The target was a PqiC family protein from Variovorax.

Target sequence: MTPSHSLSNRPVGAGRRASSPSRRPWALAAATLGALLALGGCAGSGPPAYFTLAEPVPPAEVLRAPGQSPLAIELAPLQMPERWARPQLVVRQAGEAQGRAHILETARWTSTFESELRDALSAGVAGRLSALDQSRTPAPRGQVVYRVSVQMVDFDAELGGQVRAAFNWTLRRADSDERALACGLAFNQPAPDGVDGVALATRRISGQLAAAIARGIAALADSRPATGADAGSCR

Starting minibinder sequence: SEEEELENLDEDEREFMMKILSKVKESQESGEFDDELEKELKKNKDKIKEILKKVGSKSQFHQELHFIKFILQ

The two are predicted to dock like this:
Amino acid sequence: MTPSHSLSNRPVGAGRRASSPSRRPWALAAATLGALLALGGCAGSGPPAYFTLAEPVPPAEVLRAPGQSPLAIELAPLQMPERWARPQLVVRQAGEAQGRAHILETARWTSTFESELRDALSAGVAGRLSALDQSRTPAPRGQVVYRVSVQMVDFDAELGGQVRAAFNWTLRRADSDERALACGLAFNQPAPDGVDGVALATRRISGQLAAAIARGIAALADSRPATGADAGSCR
Amino acid sequence: SEEEELENLDEDEREFMMKILSKVKESQESGEFDDELEKELKKNKDKIKEILKKVGSKSQFHQELHFIKFILQ
Repeated sequence: MTPSHSLSNRPVGAGRRASSPSRRPWALAAATLGALLALGGCAGSGPPAYFTLAEPVPPAEVLRAPGQSPLAIELAPLQMPERWARPQLVVRQAGEAQGRAHILETARWTSTFESELRDALSAGVAGRLSALDQSRTPAPRGQVVYRVSVQMVDFDAELGGQVRAAFNWTLRRADSDERALACGLAFNQPAPDGVDGVALATRRISGQLAAAIARGIAALADSRPATGADAGSCR
Repeated sequence: SEEEELENLDEDEREFMMKILSKVKESQESGEFDDELEKELKKNKDKIKEILKKVGSKSQFHQELHFIKFILQ
């Protein structure tokens, strides 16, 4: 015989009683402490992560040794759409509409993206050719100078997916208007590890682009057709 | 799949574009400039440009599509 237990689910609301306003000094002290704690809680974010694009040139990728007939490059300021020309990484989460992007305040290039990429390309191209970038260091008189103009046409960095970037560039001797190379190539690299993955993928793309530009210059310097997978997009 | 990214195309456009994309991919992988491919792209410039309006810019073919846009600009 199981008697039904009463629904002793009395809500136990030991409600706070309204306190008298005569405790004003105590209430002011409590409000002040509460406000200070709220302000401290809002400042809980850590410092931003900063990323670079420059990398040492792999020795196997050096195309012209020191002591060969020297050449110089002149790398123009990089052209890039304004929406990416900033210090903050610009990313898209997987599955977001293509028109939506996130400008990250906590993940940044060490300078503006266009400046960081330009510096990485300068070092990467010059290093592969054992050359100087004349825009940074004057070359000796009479040295052959190759002008490089680079435009980033598109960029898409998907967190946990891949980074895609498309570039057009031109190569020519500075002392001649005849026969410039005009090149176009797109790259992609996996970005599996969130923001760090995006930064690494972008660095790898900058290395691929530097290698392609360097091969184009080396081909021009040696009076050869531009060839190879990265140079196959030149005309 | 590559064919799924071309779903906005009718069957004739899809077949044509897949042939073009394949030739571009082979050219990029070999690294050899293909004068015949360039002539084919330019001969079909208007058709290709109309097709490109229907294909998304974030396609898995983005490397081939960028080359085509670069040649036809």

All structures were computed, and each outcome reflects a prediction of interface quality rather than a measurement of affinity.

## Variant 1: Q73R

Q73R left predicted affinity essentially unchanged. The binder's terminal Gln73 had only grazed target Asn168, and the arginine brought a positive charge near target Arg179. Any repulsion may have been offset by new contacts elsewhere, including a hydrogen bond from binder Gln28 to target Ser233. The starting design remained the reference, the design on which the next mutation was made and against which it was judged.

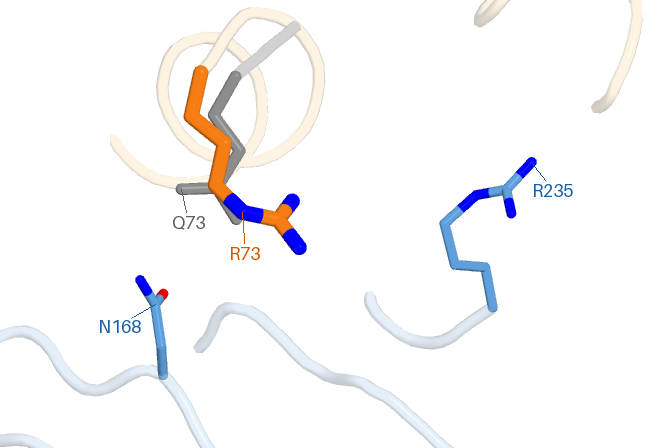
Q73R near target Asn168 and Arg235, with the old side chain in gray, the new one in orange and target residues in blue. Each close-up shows one of several predicted models, with close polar atoms joined by dashes; only those that persist from model to model count as bonds in the text.

## Variant 2: K58Y

With K58Y, predicted affinity rose. Lys58, in a binder loop, had lightly touched target Gln98; the tyrosine kept that contact and also brushed target Arg164, while binder Phe33 gained packing against target Cys234. An aromatic ring may suit the surroundings of an arginine better than another positive charge, although such light contacts explained little. This variant became the reference.

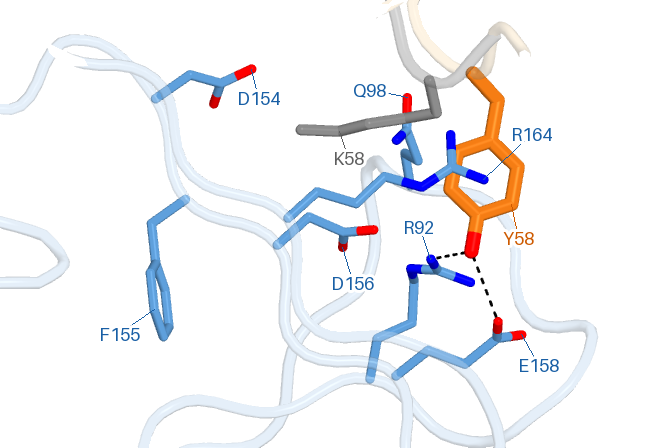
K58Y with nearby target residues, including Arg92, Gln98, Asp156 and Arg164.

## Variant 3: E32L

E32L scored below the reference and was discarded. At this binder loop position, glutamate and leucine both made only marginal contact with target Gly232, so the contacts did not account for the decline.

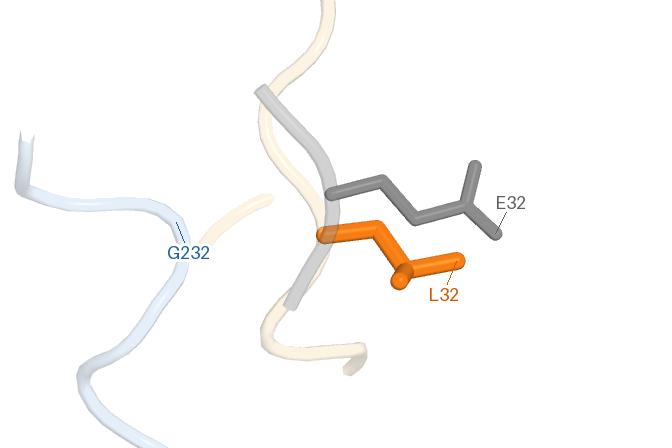
E32L beside target Gly232.

## Variant 4: F70Y

The predicted effect of F70Y was strongly negative. Phe70, in the binder's fourth helix, had rested against target Asn168, Ala182, Cys183, Gly184 and Arg235, whereas the tyrosine variant could not be placed reliably on the target. Tyrosine adds only a hydroxyl, which suggested that this site lacked either the room or a hydrogen-bonding partner for a polar group at the ring's tip.

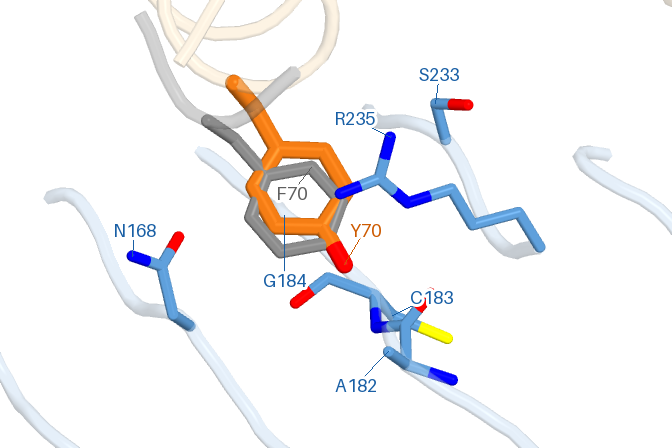
F70Y among target Asn168, Ala182, Cys183, Gly184, Ser233 and Arg235.

## Variant 5: Q63M

Predicted affinity fell sharply with Q63M. Binder Gln63, also in the fourth helix, lay against target Ala186 in the reference and had hydrogen-bonded to its backbone in the starting design. With methionine, no dependable binding arrangement emerged. The two side chains are similar in length, so the loss probably reflected a need for the amide, which can pair with exposed backbone groups of a strand.

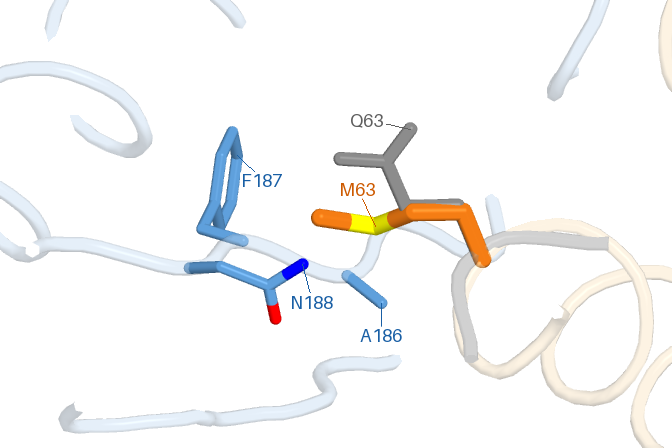
The Q63M variant laid onto the earlier design's pose, with target Ala186, Phe187 and Asn188.

## Variant 6: S27N

S27N was predicted to be harmless but brought no advantage. Ser27, in the binder's second helix, had just reached target Gly232, and the longer asparagine formed a hydrogen bond to that residue's backbone. Such a bond may do little more than replace one with water. The reference kept its serine.

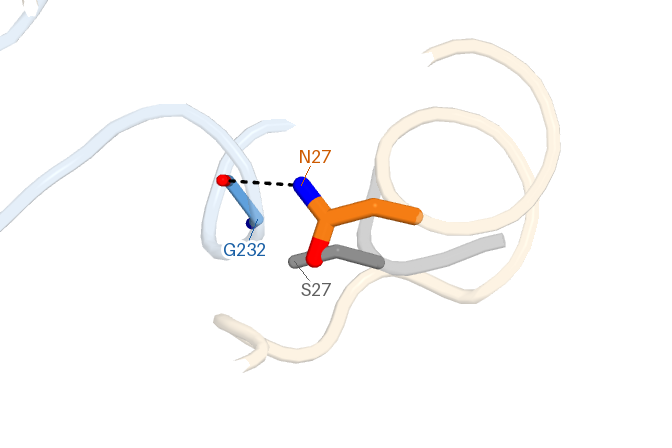
S27N beside target Gly232.

## Variant 7: E38S

E38S lowered predicted affinity. Glu38, in the binder's third helix, had formed a salt bridge with target Arg235, whereas the short, neutral serine made no consistent contact. A hydrogen bond between binder Ser57 and target Gln98 also disappeared. The negative charge was probably useful opposite the arginine, particularly with the binder's positive Lys42 close by, and Glu38 was retained.

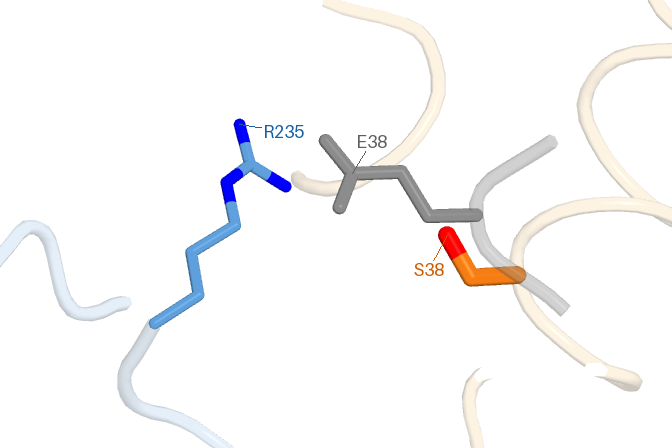
E38S with target Arg235.

## Variant 8: I71Y

I71Y was predicted to be harmful. Both side chains, near the end of the binder's fourth helix, only skimmed target Arg235, but the surrounding contacts changed. Binder Phe33 left target Cys234 and Arg235 and, along with binder Phe67, met target Gly232. The bulky ring may have disturbed the fit around the target's C-terminal residues.

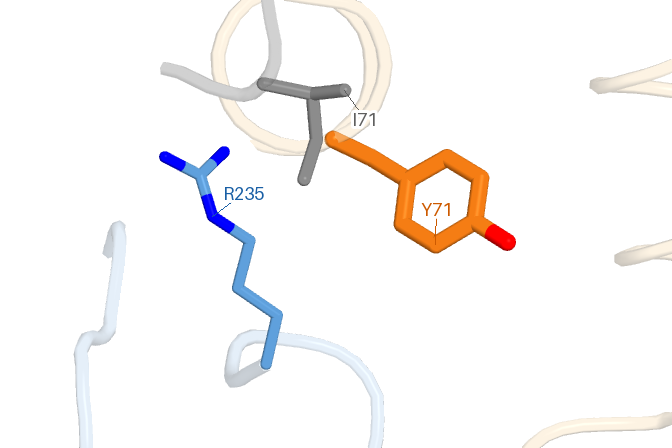
I71Y next to target Arg235.

## Variant 9: F33H

F33H scored level with the reference and was not carried forward. In this binder loop, phenylalanine had leaned on target Cys234 and Arg235. Histidine preserved the arginine contact and hydrogen-bonded to the Cys234 backbone. Binder Gly31 gained a backbone hydrogen bond to target Gly232, while binder Ser57 lost its bond to target Gln98. The polar ring apparently traded one set of interactions for another of similar value.

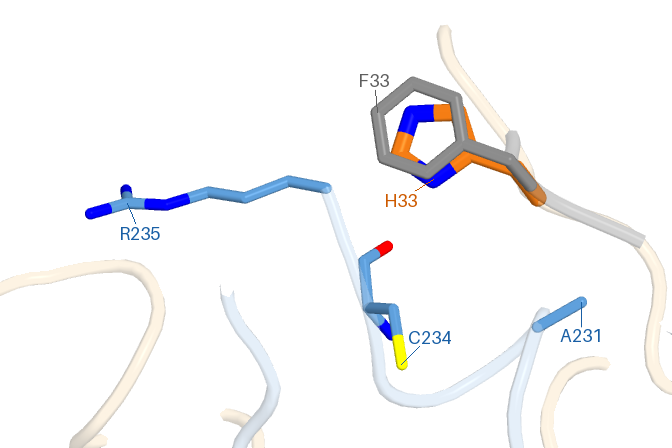
F33H with target Ala231, Cys234 and Arg235.

## Variant 10: H66F

H66F caused a large fall in predicted affinity. From the binder's fourth helix, His66 had nestled among target Val153, Ala166, Gly184, Leu185 and Ala186, hydrogen-bonding to target Asn168 and the backbone of Phe167. The phenylalanine variant yielded no trustworthy model of the complex. Its larger ring lacks histidine's nitrogens, so it presumably fitted less well and left those polar partners unsatisfied.

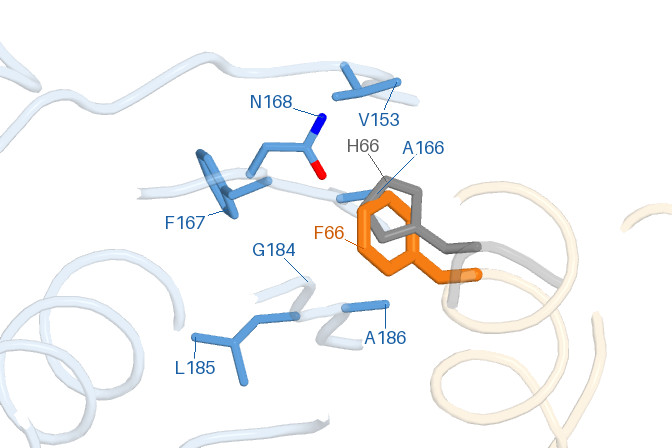
H66F among target residues including Val153, Ala166, Phe167, Asn168 and Leu185.

## Variant 11: S27F

The predicted effect of S27F was negative. Phenylalanine turned the binder's faint contact with target Gly232 into firmer packing, but binder Phe33 lost its contact with target Cys234, and binder Phe70 its contact with target Arg235. A large ring here may have gained its place at the expense of more useful interactions.

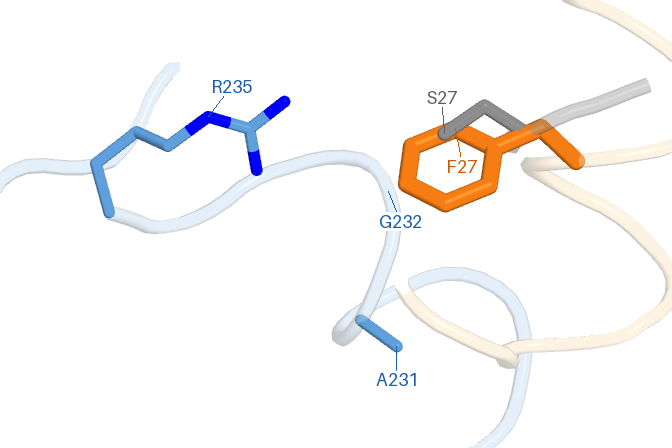
S27F near target Ala231, Gly232 and Arg235.

## Variant 12: H62F

H62F was predicted to be helpful. His62, in the loop preceding the binder's fourth helix, had lain against target Arg164, Ala165 and Ala186 and hydrogen-bonded to target Asn188. Phenylalanine gave up that bond but extended the packing to target Ala166. Binder Tyr58 also gained contact with target Asp156, although some packing on target Cys234 and Arg235 was lost. Covering the alanine-rich strand surface with a nonpolar ring seemed to outweigh these losses, and K58Y+H62F became the reference.

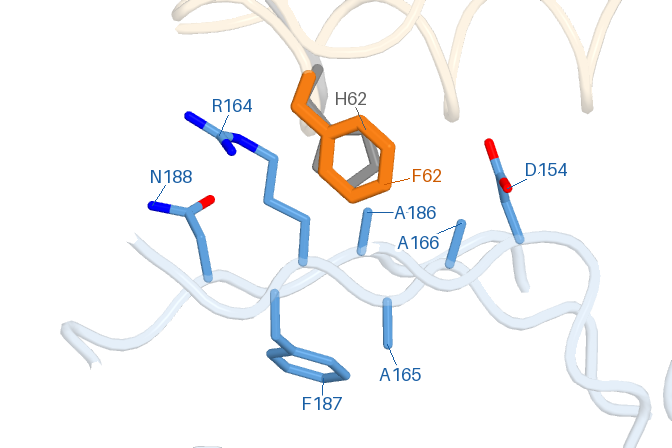
H62F with target residues including Arg164, Ala165, Ala166, Ala186 and Asn188.

## Variant 13: S27A

Predicted affinity held steady with S27A, which was not adopted. Like serine, alanine scarcely reached target Gly232; nearby, binder Phe70 regained contact with target Arg235 as binder Phe33 lost it. Together with the asparagine and phenylalanine results, this suggested that binder position 27 needed no hydroxyl and accepted modest side chains more readily than a bulky one.

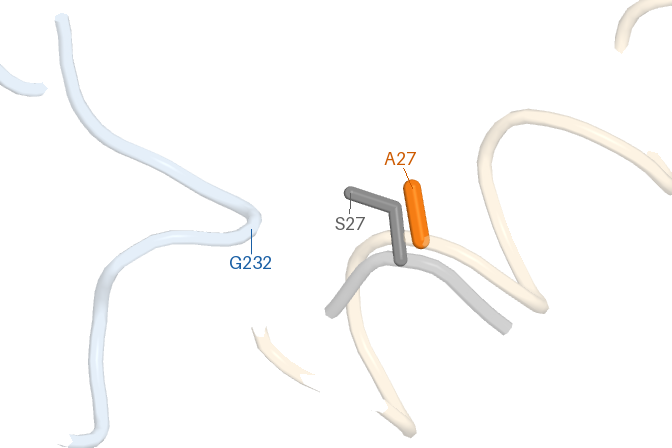
S27A beside target Gly232.

## Variant 14: E32V

E32V scored above the reference. Valine, like glutamate, made only glancing contact with target Gly232, but binder Gln28 now settled against that glycine and hydrogen-bonded to target Ser233. Meanwhile, binder Phe62 lost packing with target Arg164 and Ala165. Since leucine had been unfavorable here in an earlier reference, charge removal alone was an unlikely explanation; valine, which branches close to the backbone, may instead have shaped the binder loop. The reference became E32V+K58Y+H62F.

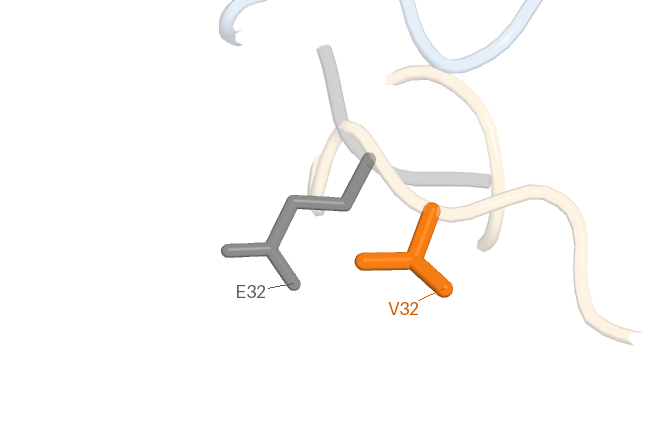
E32V, with no target residue close enough to be drawn.

## Variant 15: I71M

Predicted affinity fell with I71M. Binder Ile71 was packed against target Arg235 in this reference, and methionine did the same, leaving the result unexplained by contacts. The more flexible side chain may have been costlier to hold in place.

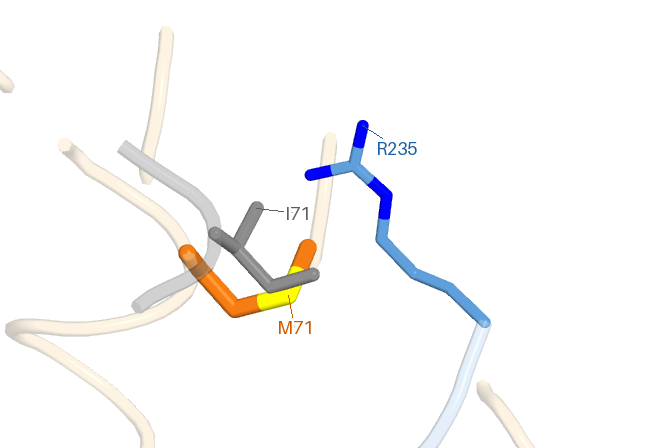
I71M next to target Arg235.

## Variant 16: Q63M

Q63M, repeated on the updated reference, scored far below it. Here binder Gln63 had hydrogen-bonded to target Ser233 and the backbones of Gly184 and Ala186, while resting on Leu185. Methionine offered only packing against target Ala186. Hydrogen bonds from binder Gln28 to target Ser233 and from binder Tyr58 to target Arg92 were also lost. This strengthened the inference that the amide helped to fix the binder on the target strand.

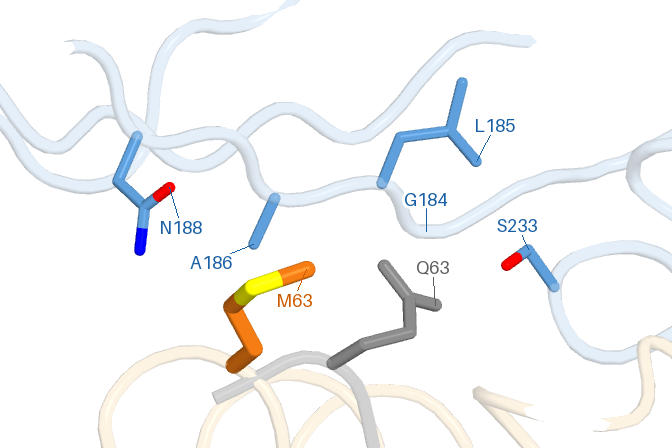
Q63M among target Gly184, Leu185, Ala186, Asn188 and Ser233.

## Variant 17: F61M

F61M was predicted to be very harmful. Phe61, in a binder loop, had covered target Asp154, Phe155, Asp156, Arg164 and Ala165, and its backbone had hydrogen-bonded to target Asn188. Methionine kept no stable contact, although binder Phe62 picked up packing with target Arg164, Ala165 and Ala166. A broad, rigid ring probably spanned these two strands in a way that a flexible chain could not.

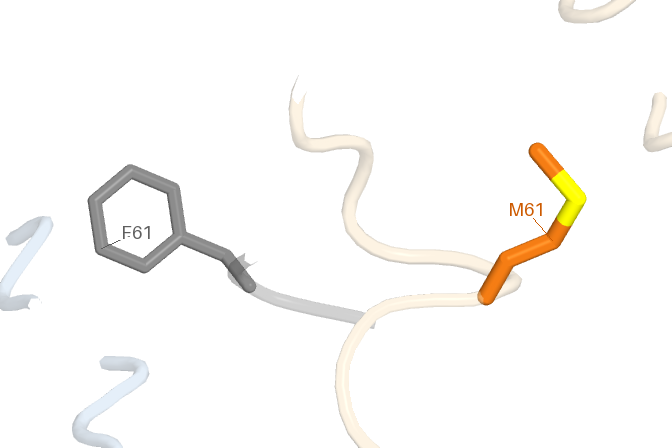
F61M, with the old binder laid onto the new pose and no target residue close enough to be drawn.

## Variant 18: I71T

I71T had a large negative predicted effect. Where binder Ile71 had pressed against target Arg235, the smaller, more polar threonine hardly reached it, and the binder shifted on the target. Binder Phe33 also lost that arginine, and binder Gln28 lost target Gly232 and Ser233; extra packing by binder Phe62 did not compensate. Since tyrosine and methionine had also been unfavorable, isoleucine's particular shape and nonpolar bulk appeared to support this side of the interface.

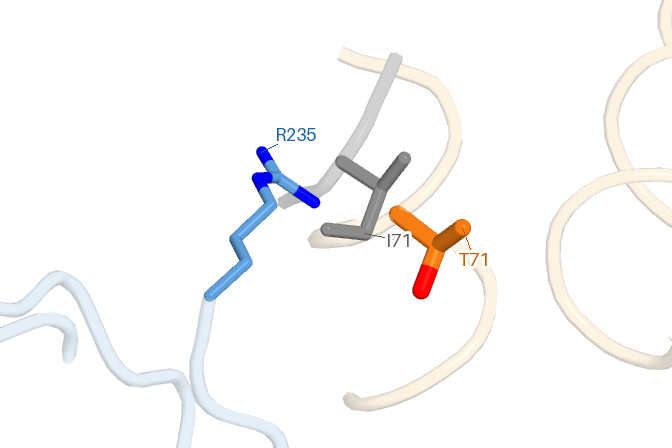
I71T next to target Arg235.

## The final design and the target's preferences

The best design was E32V+K58Y+H62F, which scored far above the starting design and had a confidently predicted interface.

Final sequence: SEEEELENLDEDEREFMMKILSKVKESQESGVFDDELEKELKKNKDKIKEILKKVGSYSQFFQELHFIKFILQ

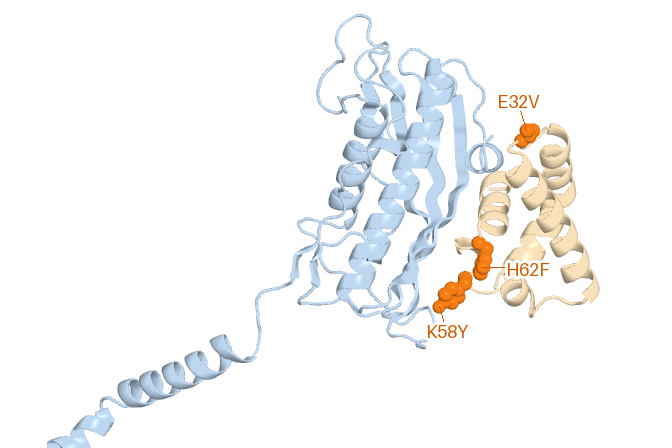
The final complex, with the target in pale blue, the binder in pale orange and side chains that differ from the start as orange spheres.

The predictions favored a binder that covered the target's strands with rings while satisfying their polar groups. Four binder positions appeared to carry this interface: Phe61 and Phe70 supplied broad nonpolar faces, and Gln63 and His66 combined packing with hydrogen bonds to the target backbone. Beside them, tyrosine was preferred to lysine at position 58, ultimately reaching target Arg92, Gln98 and Arg164. Phenylalanine was preferred to histidine at 62, although its added packing did not persist in the final model.

Around the target's C-terminal residues, the predictions favored an acidic side chain at binder position 38 and isoleucine at 71, both facing target Arg235, together with valine at binder position 32. Either phenylalanine or histidine served at 33, and small to medium side chains at 27. The binder changes they disfavored were a bulky ring at 27, leucine at 32, loss of the charge at 38 and every tested replacement of Ile71. On the strands, even conservative-looking changes carried large predicted penalties: methionine at binder position 61 or 63, phenylalanine at 66, and a single added hydroxyl at 70.